Q: The target is a HypC/HybG/HupF family hydrogenase formation chaperone from Desulfovibrionaceae: MCLAIPVRVTECLPDSKAKVRVGEGETYMEVSTLLLPENVHVGDYLIVHAGFALRVLEPREAEESLKLFRQIAEQDGLSVNF

The starting nanobody, numbered sequentially along its chain, is: EVQLVESGGGLVQPGGSLRLSCAASGFTFSSSAMSWVRQAPGKGLEWIGRIRDDGDTKFNPSLKSLVTISRDNSKNTLYLQMNSLRAEDTATYYCAKLDWLYDGGYLYPSFMQWGQGTTVTVSS

In silico complex, binder last:
Amino acid sequence: MCLAIPVRVTECLPDSKAKVRVGEGETYMEVSTLLLPENVHVGDYLIVHAGFALRVLEPREAEESLKLFRQIAEQDGLSVNF
Amino acid sequence: EVQLVESGGGLVQPGGSLRLSCAASGFTFSSSAMSWVRQAPGKGLEWIGRIRDDGDTKFNPSLKSLVTISRDNSKNTLYLQMNSLRAEDTATYYCAKLDWLYDGGYLYPSFMQWGQGTTVTVSS
Repeated sequence: MCLAIPVRVTECLPDSKAKVRVGEGETYMEVSTLLLPENVHVGDYLIVHAGFALRVLEPREAEESLKLFRQIAEQDGLSVNF
Repeated sequence: EVQLVESGGGLVQPGGSLRLSCAASGFTFSSSAMSWVRQAPGKGLEWIGRIRDDGDTKFNPSLKSLVTISRDNSKNTLYLQMNSLRAEDTATYYCAKLDWLYDGGYLYPSFMQWGQGTTVTVSS
């Protein structure tokens, strides 16, 4: 089982890449979709590790993951930018 | 290979106490942050708390008075002590390695390694 802050696809790019937004924050990054079994679409939620998307999430799964990680960050006194 | 194995679950009566263990291997436990997470039947994941390598703890505010997290680095073991158990504490309890990734000037938490879970049932 693997849980990380979900990213949301904002743009599909050439060469099995996508521009994504981290959670609901202001951070954007480019990730490889090479490891995914199917093409991604704008609005998809992904789990990313080491620059690679590993899995597409259902929206409810993404929401629960964000809630959990926001609690952890807030208790550690860290700025939530996701 | 990272392994996390929870144990100590079982049937307990309301008002009772239970201590769960998590045996860790395949990574440097003494330098790693660890967390407990639970999932009640038919519900989403609920974070319980985390413990850093230096022993500092933080907890989900809704559970803070009911739980204690500790670690024994000489045994590579993480513990969860639960007290005054209620029916709503019935869940599968997981230990997980808490990793922080630094990217773009921000820290991002993740749980990339989890145990299989141990089931606690609180019932008369």

A: Every structure and outcome here is a computed view of the interface, and none is a laboratory measurement.

Q: Is predicted binding up, down or flat after F111V?

A: Down. The binder's Phe111, in CDR3, makes a backbone-to-backbone hydrogen bond with target Leu3 and packs against Leu3, Leu68, Phe69 and Ile72. Valine may be too short for that hydrophobic patch, and the variant has no reliable placement.

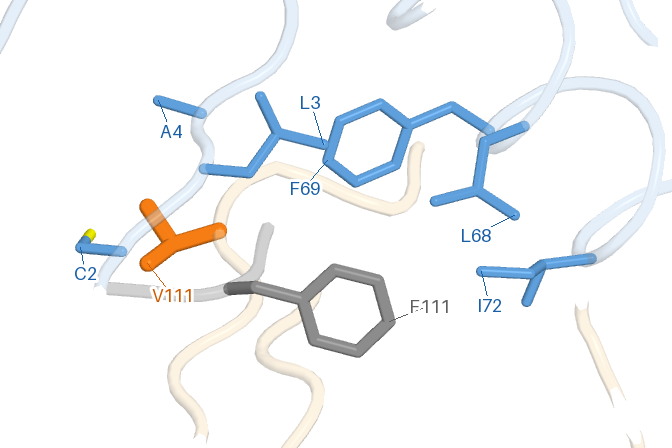
F111V near target Leu3, Leu68, Phe69 and Ile72, with the old side chain gray, the new one orange and target residues blue. Only one of the repeated predictions is pictured each time, with dashes for its possible hydrogen bonds; the text follows the consensus of the predictions, so the two can differ.

Q: Is Y106D a gain or a loss for binding?

A: A predicted loss. Tyr106 in CDR3 rests against target Asn81, and with aspartate the docking becomes uncertain. A negative charge may be unwelcome there.

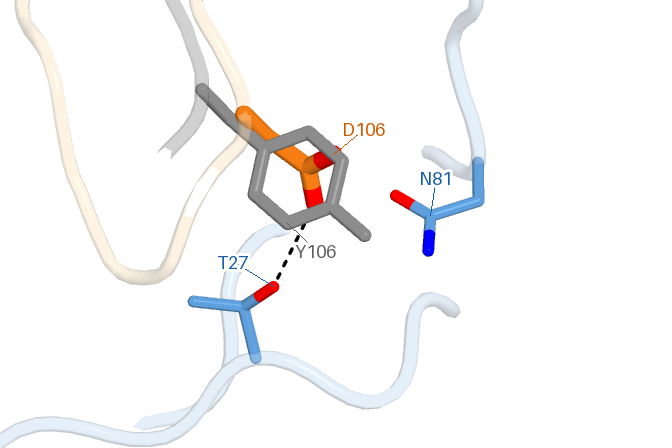
Y106D beside target Thr27 and Asn81.

Q: Does S110P retain less affinity than the best design so far?

A: Yes, it is predicted to retain less. Ser110 in CDR3 lies against target Ala4, while the variant finds no convincing fit. Proline restricts the backbone and lacks an amide hydrogen, which may disturb the pairing with target Leu3 next door.

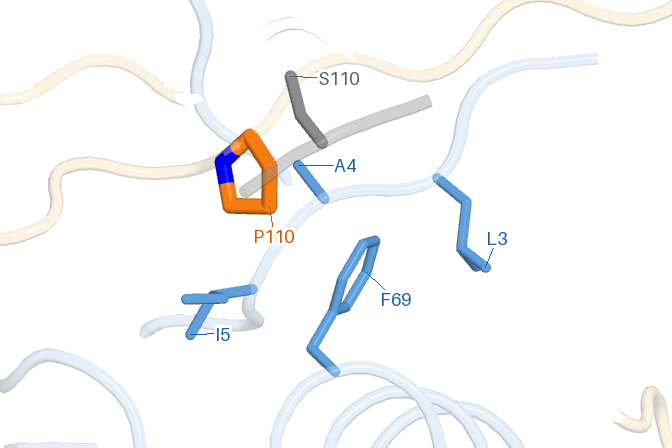
S110P laid onto the earlier design's pose, with target Leu3, Ala4, Ile5 and Phe69.

Q: If the binder carries M112W, does binding get stronger?

A: No, it is expected to weaken. Met112 in CDR3 contacts target Cys2 and His49. With tryptophan the complex is poorly defined, perhaps because a bulky, rigid ring cannot fit where flexible methionine does.

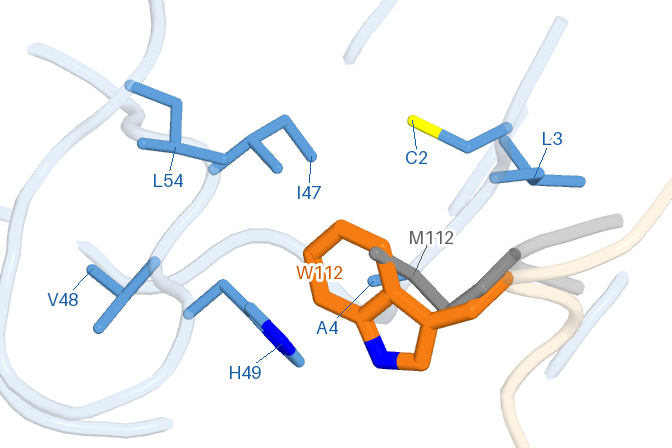
M112W among target Cys2, Leu3, His49 and Leu54.

Q: Up, down or flat after D103I?

A: Predicted binding is far up, making this the best design so far. Asp103 in CDR3 only grazes target Met29, and isoleucine only grazes Thr27, so direct contacts explain little. Elsewhere, the binder's Tyr108 gains a hydrogen bond to the backbone of target Asn81. Trading a charge for a branched hydrophobic side chain may help the loop settle.

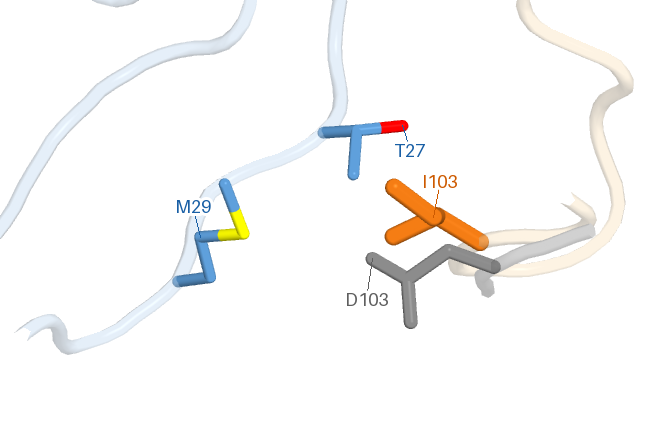
D103I beside target Thr27 and Met29.

Q: With Ile103 carried forward, is Y108P a gain or a loss?

A: A large predicted loss. Tyr108 in CDR3 packs against target Ile5, Val22 and Phe82 and hydrogen-bonds to Thr27 and Asn81. Proline keeps no lasting contact, and the binder shifts. A new backbone hydrogen bond between its Ser110 and target Ile5 apparently cannot compensate.

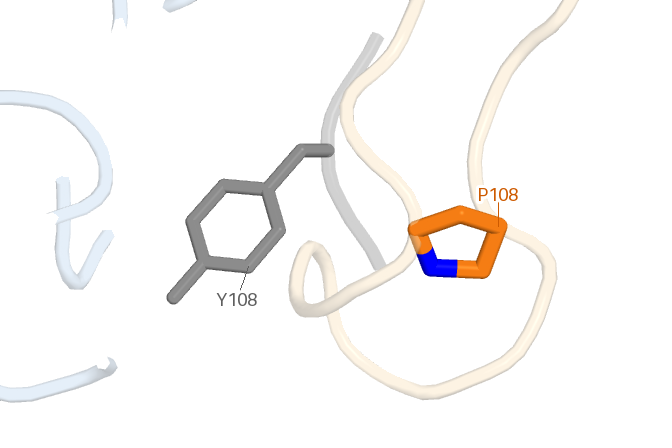
Y108P, with the old binder laid onto the new pose.

Q: Does P109I retain less affinity?

A: Yes, far less in the prediction. Pro109 in CDR3 nestles against target Ile5, Phe69 and Phe82, and the isoleucine variant cannot be placed with confidence. Both residues are hydrophobic, so proline's ring probably matters for shaping the loop.

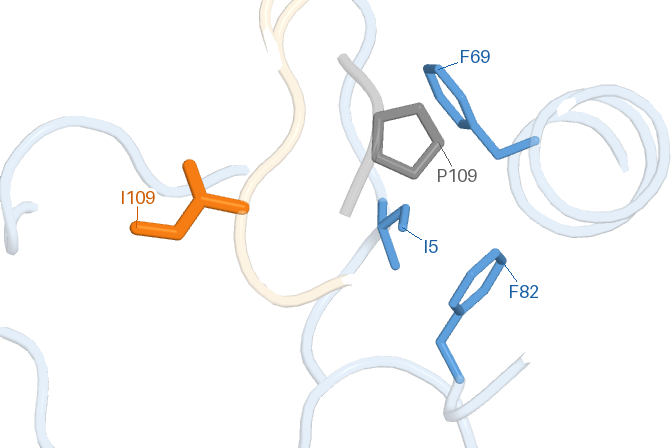
P109I laid onto the earlier design's pose, with target Ile5, Phe69 and Phe82.

Q: Does F111V strengthen binding now that the binder has Ile103?

A: No, modelled binding weakens sharply. Valine touches target Cys2 but loses phenylalanine's hydrophobic contacts and the backbone bond to Leu3. Other contacts rearrange too, with the binder's Trp47 leaving target Leu68 and its Lys58 leaving target Gln75.

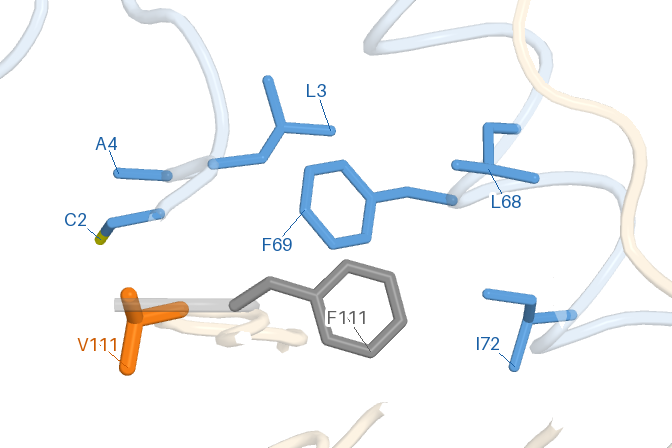
F111V with target Cys2, Leu3, Leu68, Phe69 and Ile72.

Q: And S110P on this background: up, down or flat?

A: Far down, as computed. Serine's contact with target Ala4 again gives way to an uncertain complex, consistent with proline distorting this stretch of backbone.

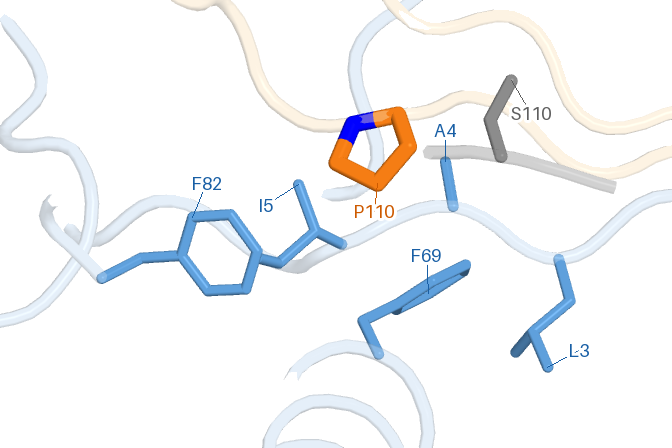
S110P near target Leu3, Ala4, Ile5, Phe69 and Phe82.

Q: Is F111M a gain or a loss?

A: A predicted gain, and the swap joins Ile103 in the best design so far. Methionine keeps the backbone bond to target Leu3 and the packing against Phe69, but gives up packing against Leu3, Leu68 and Ile72. Those contacts do not explain the improvement. Possibly a long, flexible side chain fits more comfortably than the ring while reaching farther than valine.

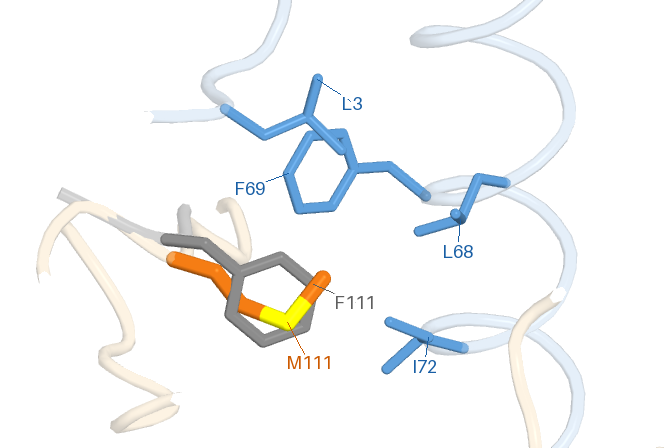
F111M with target Leu3, Leu68, Phe69 and Ile72.

Q: Does I103V retain less affinity than that design?

A: No, predicted affinity is about the same, so isoleucine stays. Both residues merely brush target Thr27 and Met29, suggesting that either branched, uncharged side chain serves. The binder's Trp100 loses contact with target Ile72 and Asp76 at no evident cost.

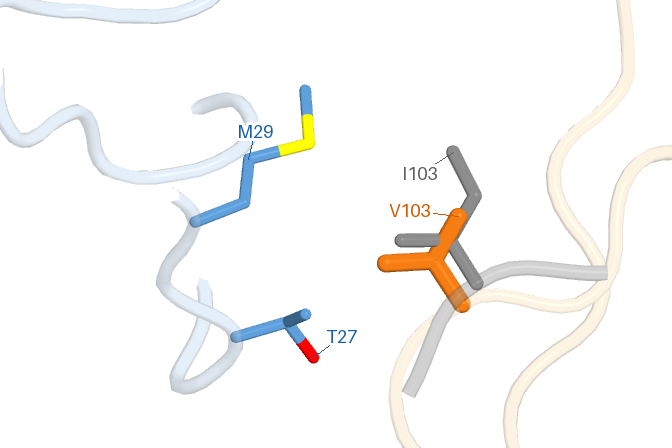
I103V beside target Thr27 and Met29.

Q: If the binder carries Y108L, does binding get stronger?

A: No, it is predicted to weaken greatly. Leucine packs against target Val22, Thr27 and Phe82, but loses Ile5 and the hydrogen bonds to Thr27 and Asn81. Framework contacts also shift. Hydrophobic bulk alone seems a poor substitute for tyrosine's ring and hydroxyl.

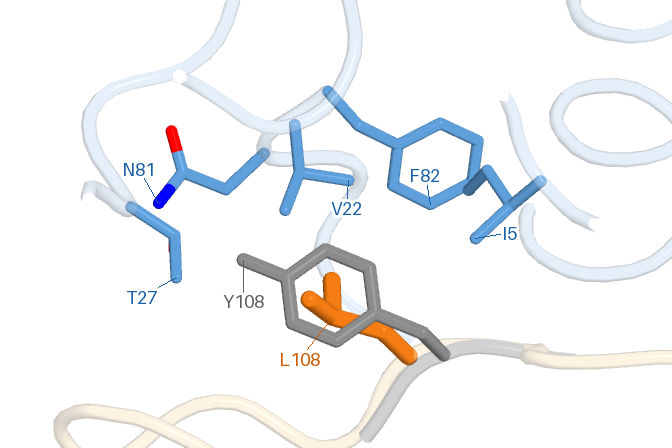
Y108L among target Ile5, Val22, Thr27, Asn81 and Phe82.

Q: Up, down or flat after Y106T?

A: Flat in the prediction, and tyrosine stays. Threonine gives up the contact with target Asn81 and forms no stable replacement. The ring therefore looks dispensable, and aspartate's earlier setback may reflect its charge, although that step uses a different background.

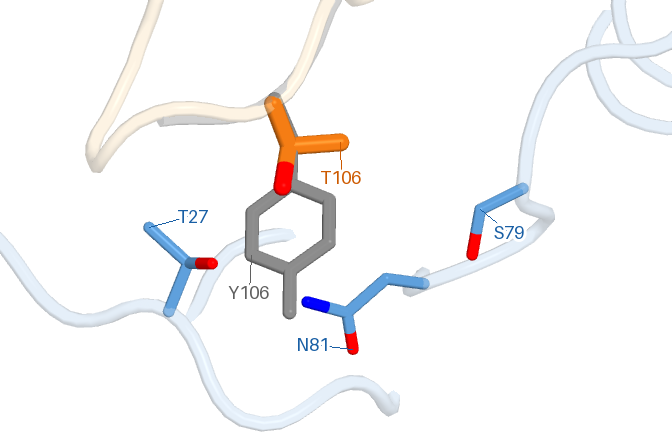
Y106T near target Thr27, Ser79 and Asn81.

Q: Are R52K and W100F together a gain or a loss?

A: A predicted gain, and both enter the best design so far. In CDR2, Arg52 has no consistent target contact, whereas lysine just reaches the oppositely charged target Asp76. In CDR3, Phe100 keeps tryptophan's contacts with target Asp76 and Leu78 but drops Ile72. The binder's Pro109 also loses target Phe82. The contacts offer no clear explanation, and neither swap can be credited alone.

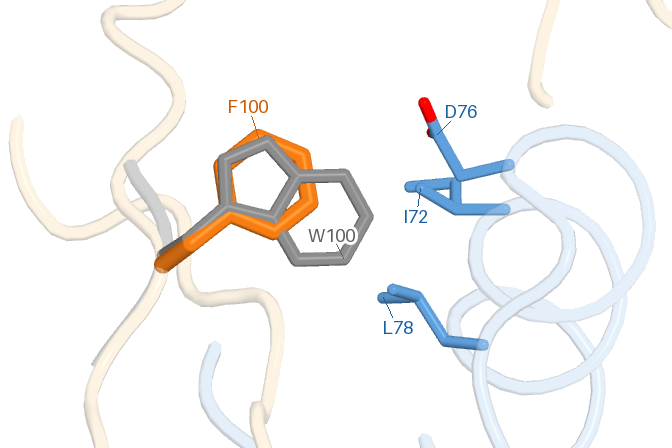
W100F with target Ile72, Asp76 and Leu78.

Q: Does a variant with F59L and Y108W retain less affinity?

A: Yes, it is expected to retain far less, and it has no dependable docking. Phe59 in CDR2 only skims target Gln75, while the binder's Tyr108 both packs and hydrogen-bonds. Tryptophan, larger and lacking the hydroxyl, is the likelier cause, but this step does not separate the swaps.

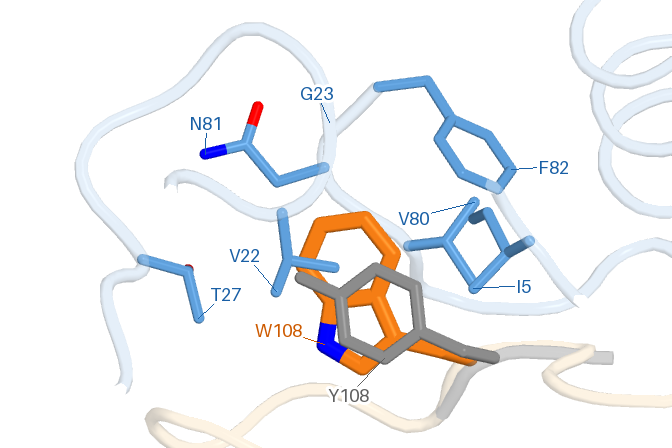
Y108W among target Ile5, Val22, Thr27, Asn81 and Phe82.

Q: Would S110F make binding stronger?

A: No, modelled binding weakens. In this design serine lightly touches target Leu3, Ala4 and Phe69. Phenylalanine packs against Ala4, but the binder's Phe100 loses target Asp76. The added bulk may nudge the loop out of position.

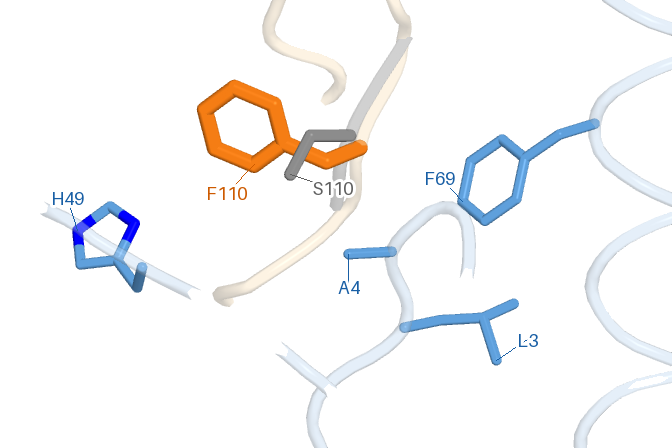
S110F near target Leu3, Ala4, His49 and Phe69.

Q: Up, down or flat after G104D with Y108I?

A: Far down, by prediction. In CDR3, Asp104 presses against target Thr27, which glycine hardly reaches. Ile108 keeps only target Ile5, losing Val22, Phe82 and tyrosine's hydrogen bonds. That fits the other losses on replacing this tyrosine, though the new charge could contribute.

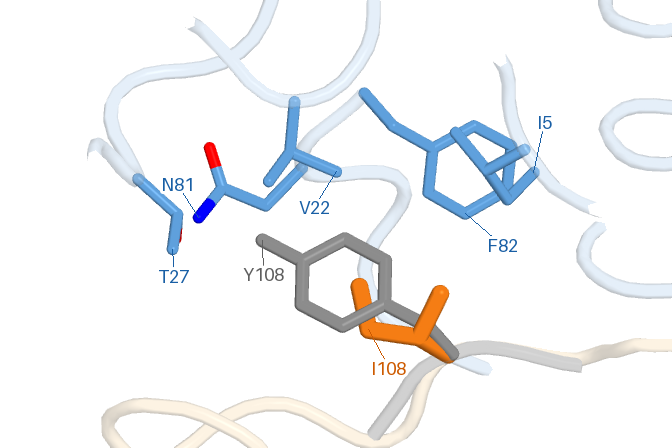
Y108I among target Ile5, Val22, Thr27, Asn81 and Phe82.

Q: Is G104K a gain or a loss?

A: Seemingly neither: predicted binding is about the same, so glycine stays. Lysine turns a glancing contact with target Thr27 into packing and hydrogen-bonds to the backbone of Tyr28. The cost of ordering a long, flexible side chain may offset those additions.

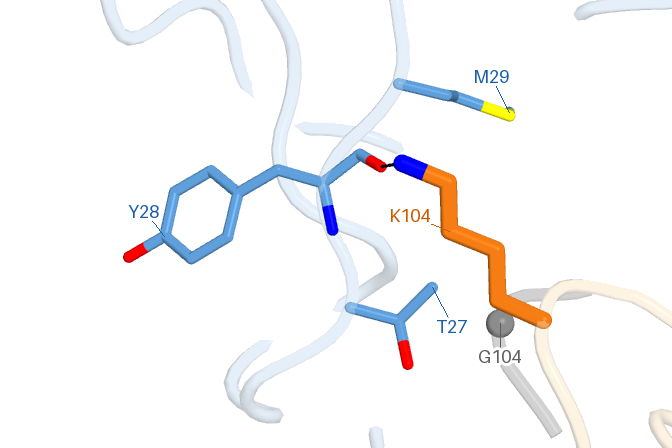
G104K beside target Thr27, Tyr28 and Met29.

Q: Which design is best overall?

A: The one carrying R52K, W100F, D103I and F111M. It is predicted to bind far better than the start, with a confidently modelled interface. Its sequence is: EVQLVESGGGLVQPGGSLRLSCAASGFTFSSSAMSWVRQAPGKGLEWIGRIKDDGDTKFNPSLKSLVTISRDNSKNTLYLQMNSLRAEDTATYYCAKLDFLYIGGYLYPSMMQWGQGTTVTVSS

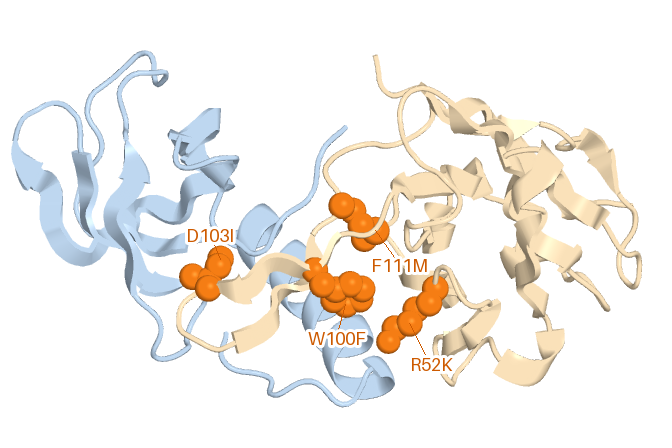
The whole final complex, with the target pale blue, the binder pale orange and side chains that differ from the start as orange spheres.

Q: What does this target want from a binder?

A: The predictions favor a largely hydrophobic CDR3 that covers the target's N-terminal residues and Phe69, secured by hydrogen bonds. On the binder, they favor tyrosine at 108 for both packing and polar contacts, proline at 109 and a small serine at 110. Methionine is preferred at 111, where the backbone pairs with target Leu3, and at 112, against target Cys2 and His49. Position 103 does well with isoleucine or valine, and Lys52 and Phe100 are favored as a pair.

Around that core, the binder's Trp47 lies along the target helix from Leu68 to Gln75, its Arg50 forms a salt bridge with target Asp76, and its Trp114 covers target Met1 and Leu3, though no swap tests these.

The predictions tolerate lysine at binder position 104 and threonine at 106. They disfavor replacing Tyr108 or Pro109, and they disfavor aspartate at 103 or 106, proline or phenylalanine at 110, valine at 111 and tryptophan at 112.